# Side-chain swaps in a minibinder against an ABC transporter ATPase

The target is an ABC transporter ATPase from a Gemmatimonadota bacterium.

Target sequence: MPMVPFESLPDESRLWVFAVERTLEGGDQETFLGFVDQFLETWAAHGVPLICGRDFRRGRFLLVAVDEASVPPSGCSIDAMVGVLKDQERRLGMQILDNTPVWFVAAGEVQRTSRPEFSRLAEEGAVGPETVVFDNTVTRLKDARTGRWEGPARRSWHQRVFFKHSGAAQDGTSHP

Starting binder: GEEELRKLALIFVYYGSRAEDRVEQLIEEDEEVADRIIEYILDLNAGFRQLVDEAEAAYEAAQ

This is the structural model for those sequences.
Amino acid sequence: MPMVPFESLPDESRLWVFAVERTLEGGDQETFLGFVDQFLETWAAHGVPLICGRDFRRGRFLLVAVDEASVPPSGCSIDAMVGVLKDQERRLGMQILDNTPVWFVAAGEVQRTSRPEFSRLAEEGAVGPETVVFDNTVTRLKDARTGRWEGPARRSWHQRVFFKHSGAAQDGTSHP
Amino acid sequence: GEEELRKLALIFVYYGSRAEDRVEQLIEEDEEVADRIIEYILDLNAGFRQLVDEAEAAYEAAQ
Repeated sequence: MPMVPFESLPDESRLWVFAVERTLEGGDQETFLGFVDQFLETWAAHGVPLICGRDFRRGRFLLVAVDEASVPPSGCSIDAMVGVLKDQERRLGMQILDNTPVWFVAAGEVQRTSRPEFSRLAEEGAVGPETVVFDNTVTRLKDARTGRWEGPARRSWHQRVFFKHSGAAQDGTSHP
Repeated sequence: GEEELRKLALIFVYYGSRAEDRVEQLIEEDEEVADRIIEYILDLNAGFRQLVDEAEAAYEAAQ
């Protein structure tokens, strides 16, 4: 069948990352992933099954990957995935398709905040370029395998948005 | 211009592979362009579910 173990997908696979608003564990996680797997087993483009898989990390992040060099997903394929996740939002009473939040690690735990609030934390020095963040805009499975999805902010868009000019642009007088 | 950067960001968000190399190139070429395309990517990614039809049109035009 076209659904394969996630670890067997090639690095160049197309990746989507979605974050569930509240941590899923135990039975709720099993049920959620059961619906996802049921969908992936039949997922297709123009009637041709996609070679795909998923992973679920930290009780928060659904990673869905497709070997697009084999069979590329269509717009209808992407709509179908979105539809399943909308159904899960309704069933669970939480956001899954909302990619607005900034996700990062503080005190060993995954945190969620807004961009304005993360910017304030950056200005206060509570987060920095070495803060582990989750870049849910990545597009390749290799990004999840090489620290570009989960990794230091300096390796992601977070560097440019929150830290690009904090100490490097014009300041030569003091340095921690 | 701005419309073309937004179209490229749409393709990146939804289809990835058609736009990835060009997005990386733009980010390396010009800091202002990099800032703008990253903002388009973030904004479009935040509204993911509502832009699929528009992304299809942009992808087809880039074929």

Every structure and outcome here is computed, and none comes from a measurement.

## The loop leading into helix 4

The first mutant combines R49A, Q50N and V52L. The binder's Arg49 lies against target Lys86 and Leu97, forms a salt bridge with Glu89 and hydrogen-bonds to Gln95. In binder helix 4, Gln50 has no steady partner and Val52 rests on target Asp79.

The modelled interface improves, and this mutant becomes the incumbent, the design on which further swaps are made. Ala49 retains only target Leu97, Asn50 grazes Lys86, and Leu52 spreads across Gly75, Ile78 and Asp79. The binder's Asp53 also no longer sits near the like-charged target Asp79. Better packing and less repulsion may outweigh the lost polar contacts, though the swaps cannot be credited separately.

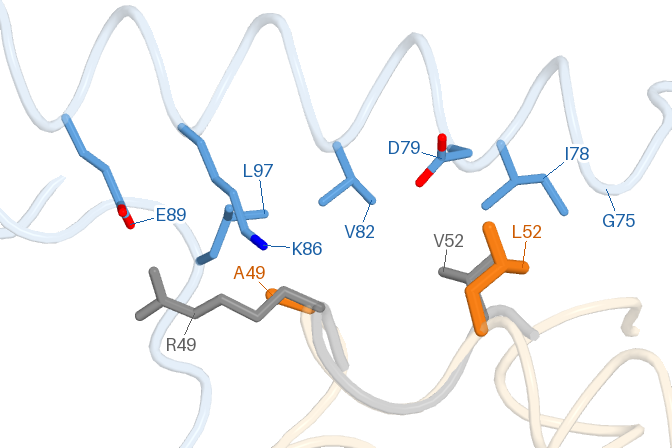
R49A and V52L beside target Ile78, Asp79, Lys86, Glu89 and Leu97, with old side chains gray, new ones orange and target residues blue. Here and below, any dashes link polar atoms that lie close in one sampled model; the text counts only contacts that most of the models share.

## Along helices 1 to 3

E32K and A34R add positive charge to helix 3, where Glu32 has no regular contact and Ala34 just reaches target Arg160. The pair is predicted to be very damaging, and no reliable binding pose emerges. Repulsion from Arg160 is a plausible cause.

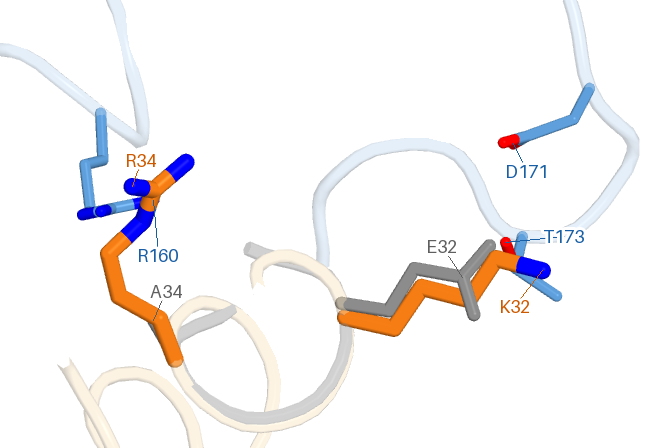
A34R and E32K overlaid on the incumbent's pose, near target Arg160, Asp171 and Thr173.

F12S replaces a helix 1 ring that rests on target Thr139, while I27H alters a helix 2 residue skimming target Arg160. This is a far poorer predicted binder, whose position on the target is uncertain. Losing two hydrophobic side chains could undermine both the contact and the binder's own fold.

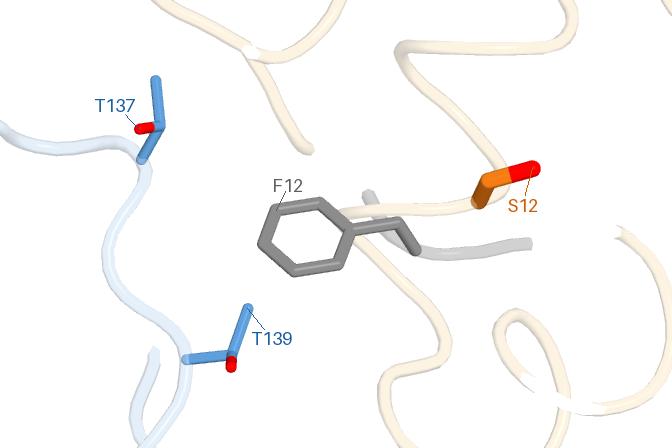
F12S beside target Thr137 and Thr139.

A34G, D35F and L42S all fall in helix 3. Ala34 brushes target Arg160, Asp35 forms a salt bridge with it, and Leu42 leans on target Trp157. The modelled interface deteriorates sharply, leaving no dependable pose. A charge pair and a hydrophobic contact are removed together, and glycine may loosen the helix as well.

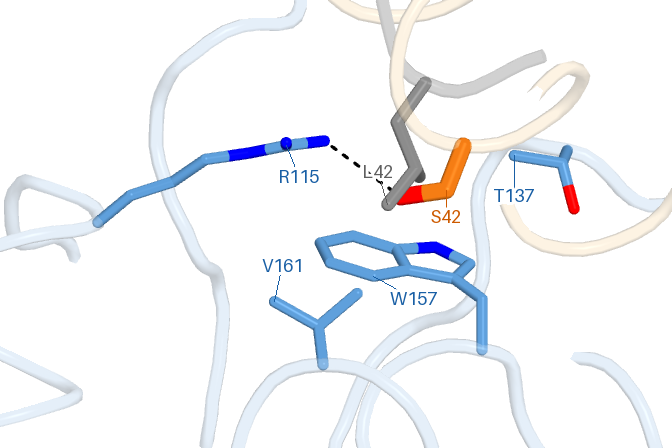
L42S among target Arg115, Thr137, Trp157 and Val161.

E2D shortens an acidic helix 1 side chain that has no lasting contact with the target. It is predicted to be harmless but brings no gain, so the incumbent keeps Glu2. Aspartate finds no partner either, which probably explains the indifference.

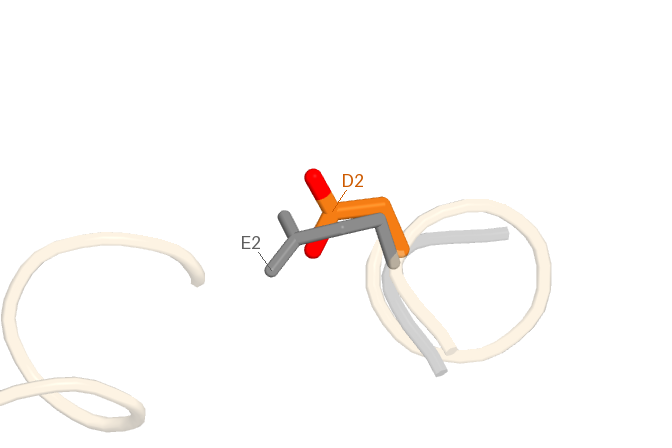
E2D, with no target residue near enough to draw.

I41Y puts an aromatic ring where the helix 3 isoleucine sits against target Thr137. This single swap is predicted to be severely harmful, and the binder can no longer be placed with confidence. Tyrosine is probably too bulky for a site that accommodates a compact aliphatic group.

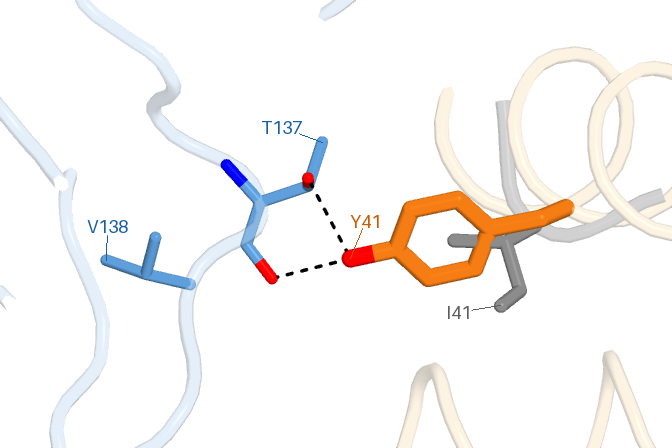
I41Y next to target Thr137 and Val138.

I27A and D35V change two neighbours of target Arg160: Ile27, which grazes it, and Asp35, its salt-bridge partner. The result is a poorer predicted binder. Ala27 still skims the arginine and Val35 lies against it, but the pose shifts. Helix 3 gains packing on target Arg160, Trp157 and Arg115, while binder Glu39 loses its salt bridge to Arg115, and binder Tyr14 and Asn45 lose backbone hydrogen bonds to target Arg14 and Asn99. The extra packing apparently cannot replace these polar links.

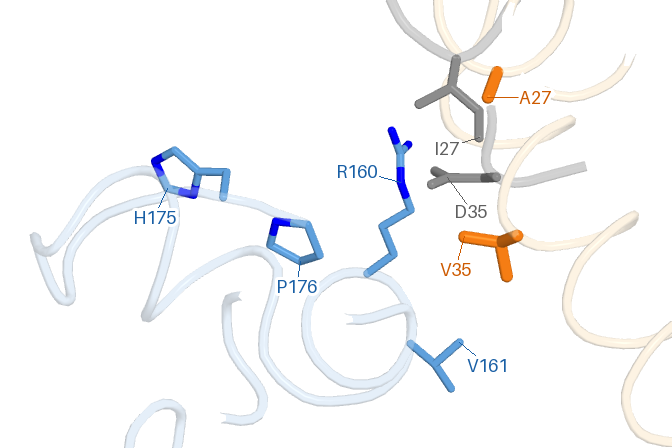
D35V and I27A around target Arg160 and Val161.

Y14D, E39L and A49M span the interface. Tyr14 makes a backbone hydrogen bond to target Arg14 and contacts Ile78, Glu39 pairs with target Arg115, and Ala49 meets target Leu97. Together the swaps are predicted to be highly damaging. With no trustworthy pose, the lost ring, the lost charge pair and the larger loop residue all remain suspects.

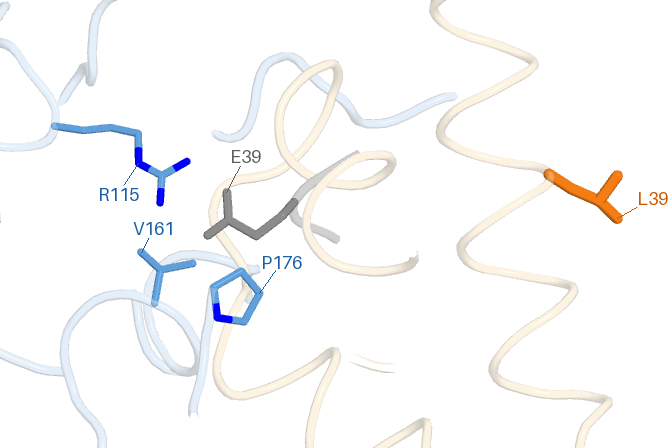
E39L superimposed on the incumbent's pose, with target Arg115, Val161 and Pro176.

E2D now comes with L44I in helix 3; neither Glu2 nor Leu44 steadily touches the target. The modelled interface improves greatly, and both swaps pass into the new incumbent. Neither new side chain engages the target, but binder Phe48 gains packing on target Met81, and Ala49 a backbone hydrogen bond to target Lys86. Since E2D alone is neutral, L44I is the likely contributor. It may reposition the following loop from within the binder, though direct contacts offer no explanation.

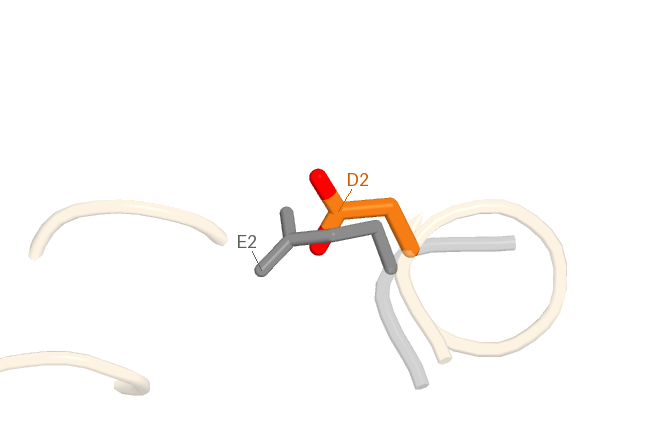
The E2D swap in this mutant, with no target residue within drawing distance.

## The contacts at Phe48 and Leu42

F12M, E24H and F48L come next. Phe12 rests on target Thr139, Glu24 in helix 2 has no steady partner, and the loop's Phe48 nestles among target Trp16, Phe18, Met81 and Val82. The mutant is a much poorer predicted binder. Met12 keeps its contact and His24 stays free, but Leu48 reaches only target Phe18, and Ala49 lets go of target Lys86 and Leu97. An underfilled hydrophobic pocket seems likely, although F48L is not tested alone.

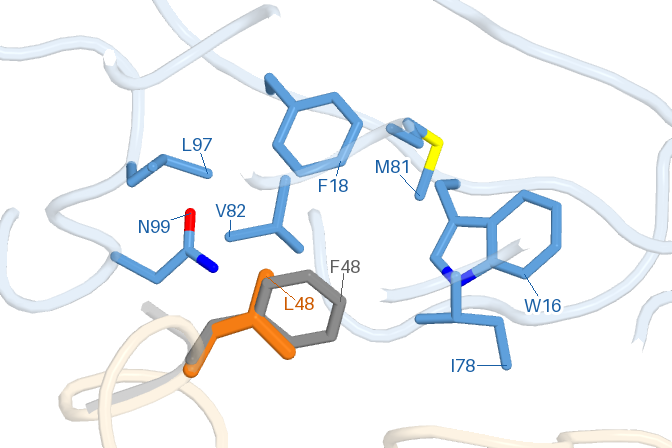
F48L amid target Trp16, Phe18, Met81, Val82 and Leu97.

V13Y, G16I and L42Y each add bulk. Val13 in helix 1 makes a backbone hydrogen bond to target Arg14, Gly16 in the next loop lightly touches that arginine, and Leu42 meets target Trp157. The combination is predicted to be very harmful and yields no convincing pose. Crowding at either site could be responsible, as could lost loop flexibility.

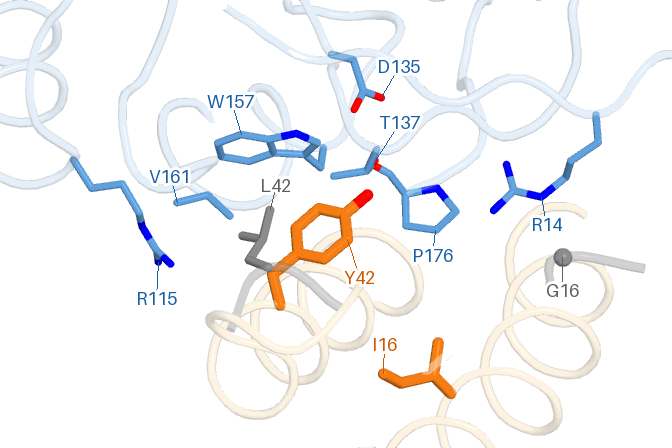
L42Y and G16I laid over the incumbent's pose, near target Arg14, Arg115 and Trp157.

L42D changes only the leucine lying on target Trp157. The modelled interface deteriorates badly, with no well-defined pose remaining. Burying a short carboxylate against tryptophan presumably costs its hydration without replacing leucine's hydrophobic contact.

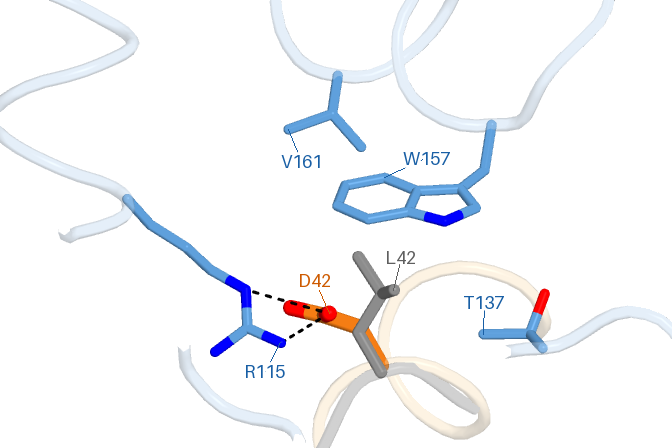
L42D facing target Arg115, Thr137, Trp157 and Val161.

L42M revisits that contact, together with A46L, where helix 3 meets target Thr100, and E56V, where helix 4 grazes target Gly75. The set is predicted to be strongly damaging. Met42 reaches target Trp157 and Arg115, and Leu46 stays on Thr100. However, binder Glu39 loses its salt bridge to Arg115, and Phe48 trades target Trp16 and Met81 for Leu97. The longer side chains may nudge neighbouring contacts out of register.

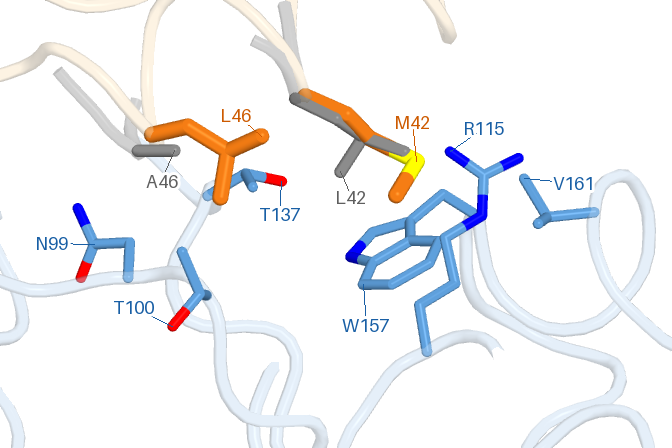
L42M and A46L alongside target Asn99, Thr100, Arg115 and Trp157.

## Around target Leu97, Asn99 and Arg14

A49G removes the methyl group from a loop residue that contacts target Leu97 and makes a backbone hydrogen bond to Lys86. The swap is predicted to be advantageous and joins the incumbent. Gly49 merely brushes target Val82, but main-chain hydrogen bonds now link binder Ala46 to target Asn99 and binder Phe48 to target Leu97. Phe48 also exchanges target Met81 for Ile78, and Ala46 leaves Thr100. Glycine's freedom probably lets the two backbones align.

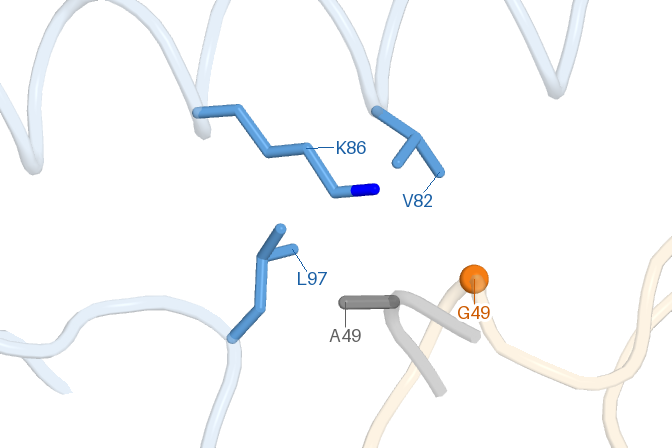
A49G near target Val82, Lys86 and Leu97.

Y15F, V33I and N45A affect helices 1 and 3. Tyr15 lies on target Ile78, Val33 has no persistent contact, and Asn45 meets target Asn99 through packing and a backbone hydrogen bond. The swaps are predicted to be tolerated, without benefit, and the incumbent stands. Phe15 covers target Gly75 as well as Ile78, while Ala45 keeps the packing but loses the bond. Small gains and losses may cancel.

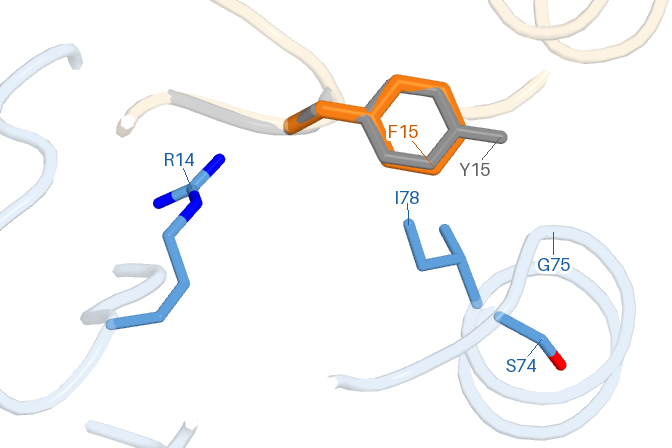
Y15F with target Arg14, Ser74, Gly75 and Ile78.

F12T, Y14E and N45H replace the ring on target Thr139 and the residues making backbone hydrogen bonds to target Arg14 and Asn99. This gives a far poorer predicted binder. Both bonds survive, His45 adds contacts with target Asn136 and Thr137, and binder Ser17 gains a hydrogen bond to target Arg140. Yet Thr12 scarcely reaches Thr139, binder Tyr15 leaves target Ile78, and binder Glu20 loses its packing and salt bridge with Arg140. Removing two aromatics may unseat helix 1.

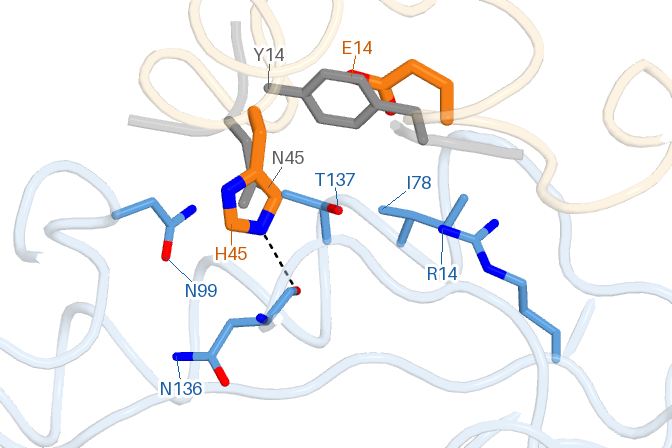
N45H and Y14E beside target Arg14, Ile78, Asn99, Asn136 and Thr137.

## The interface as a whole

The best design is the A49G incumbent, a far better predicted binder than the start, with a confidently modelled interface. It differs from the start by E2D, L44I, R49G, Q50N and V52L.

Final binder: GDEELRKLALIFVYYGSRAEDRVEQLIEEDEEVADRIIEYILDINAGFGNLLDEAEAAYEAAQ

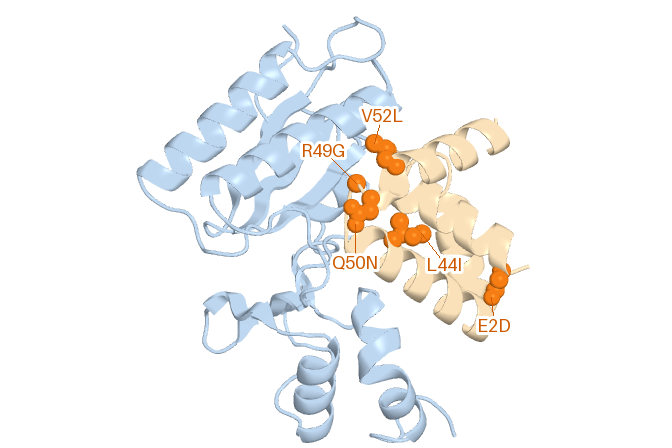
The final complex, with the target pale blue, the binder pale orange and side chains that differ from the start as orange spheres.

The predictions favor closely fitted hydrophobic side chains on the binder: phenylalanine at 48 for the pocket around target Trp16, Phe18 and Val82, leucine at 42 for Trp157, and isoleucine at 41 for Thr137. They also favor glycine at 49, with main-chain pairing to target Leu97 and Asn99, and probably isoleucine at 44 and leucine at 52.

Around that core, the favored designs pair binder acids with target bases: Glu20 with Arg140, Glu31 and Asp35 with Arg160, Asp35 also with Lys164, and Glu39 with Arg115. They retain the helix 1 aromatics and the backbone bonds to target Arg14, although the evidence for these features comes from combined swaps.

The predictions argue most directly against aspartate at 42 and tyrosine at 41. More tentatively, they discourage shrinking binder Phe12 or Phe48, removing the paired acids, and placing positive charge near target Arg160.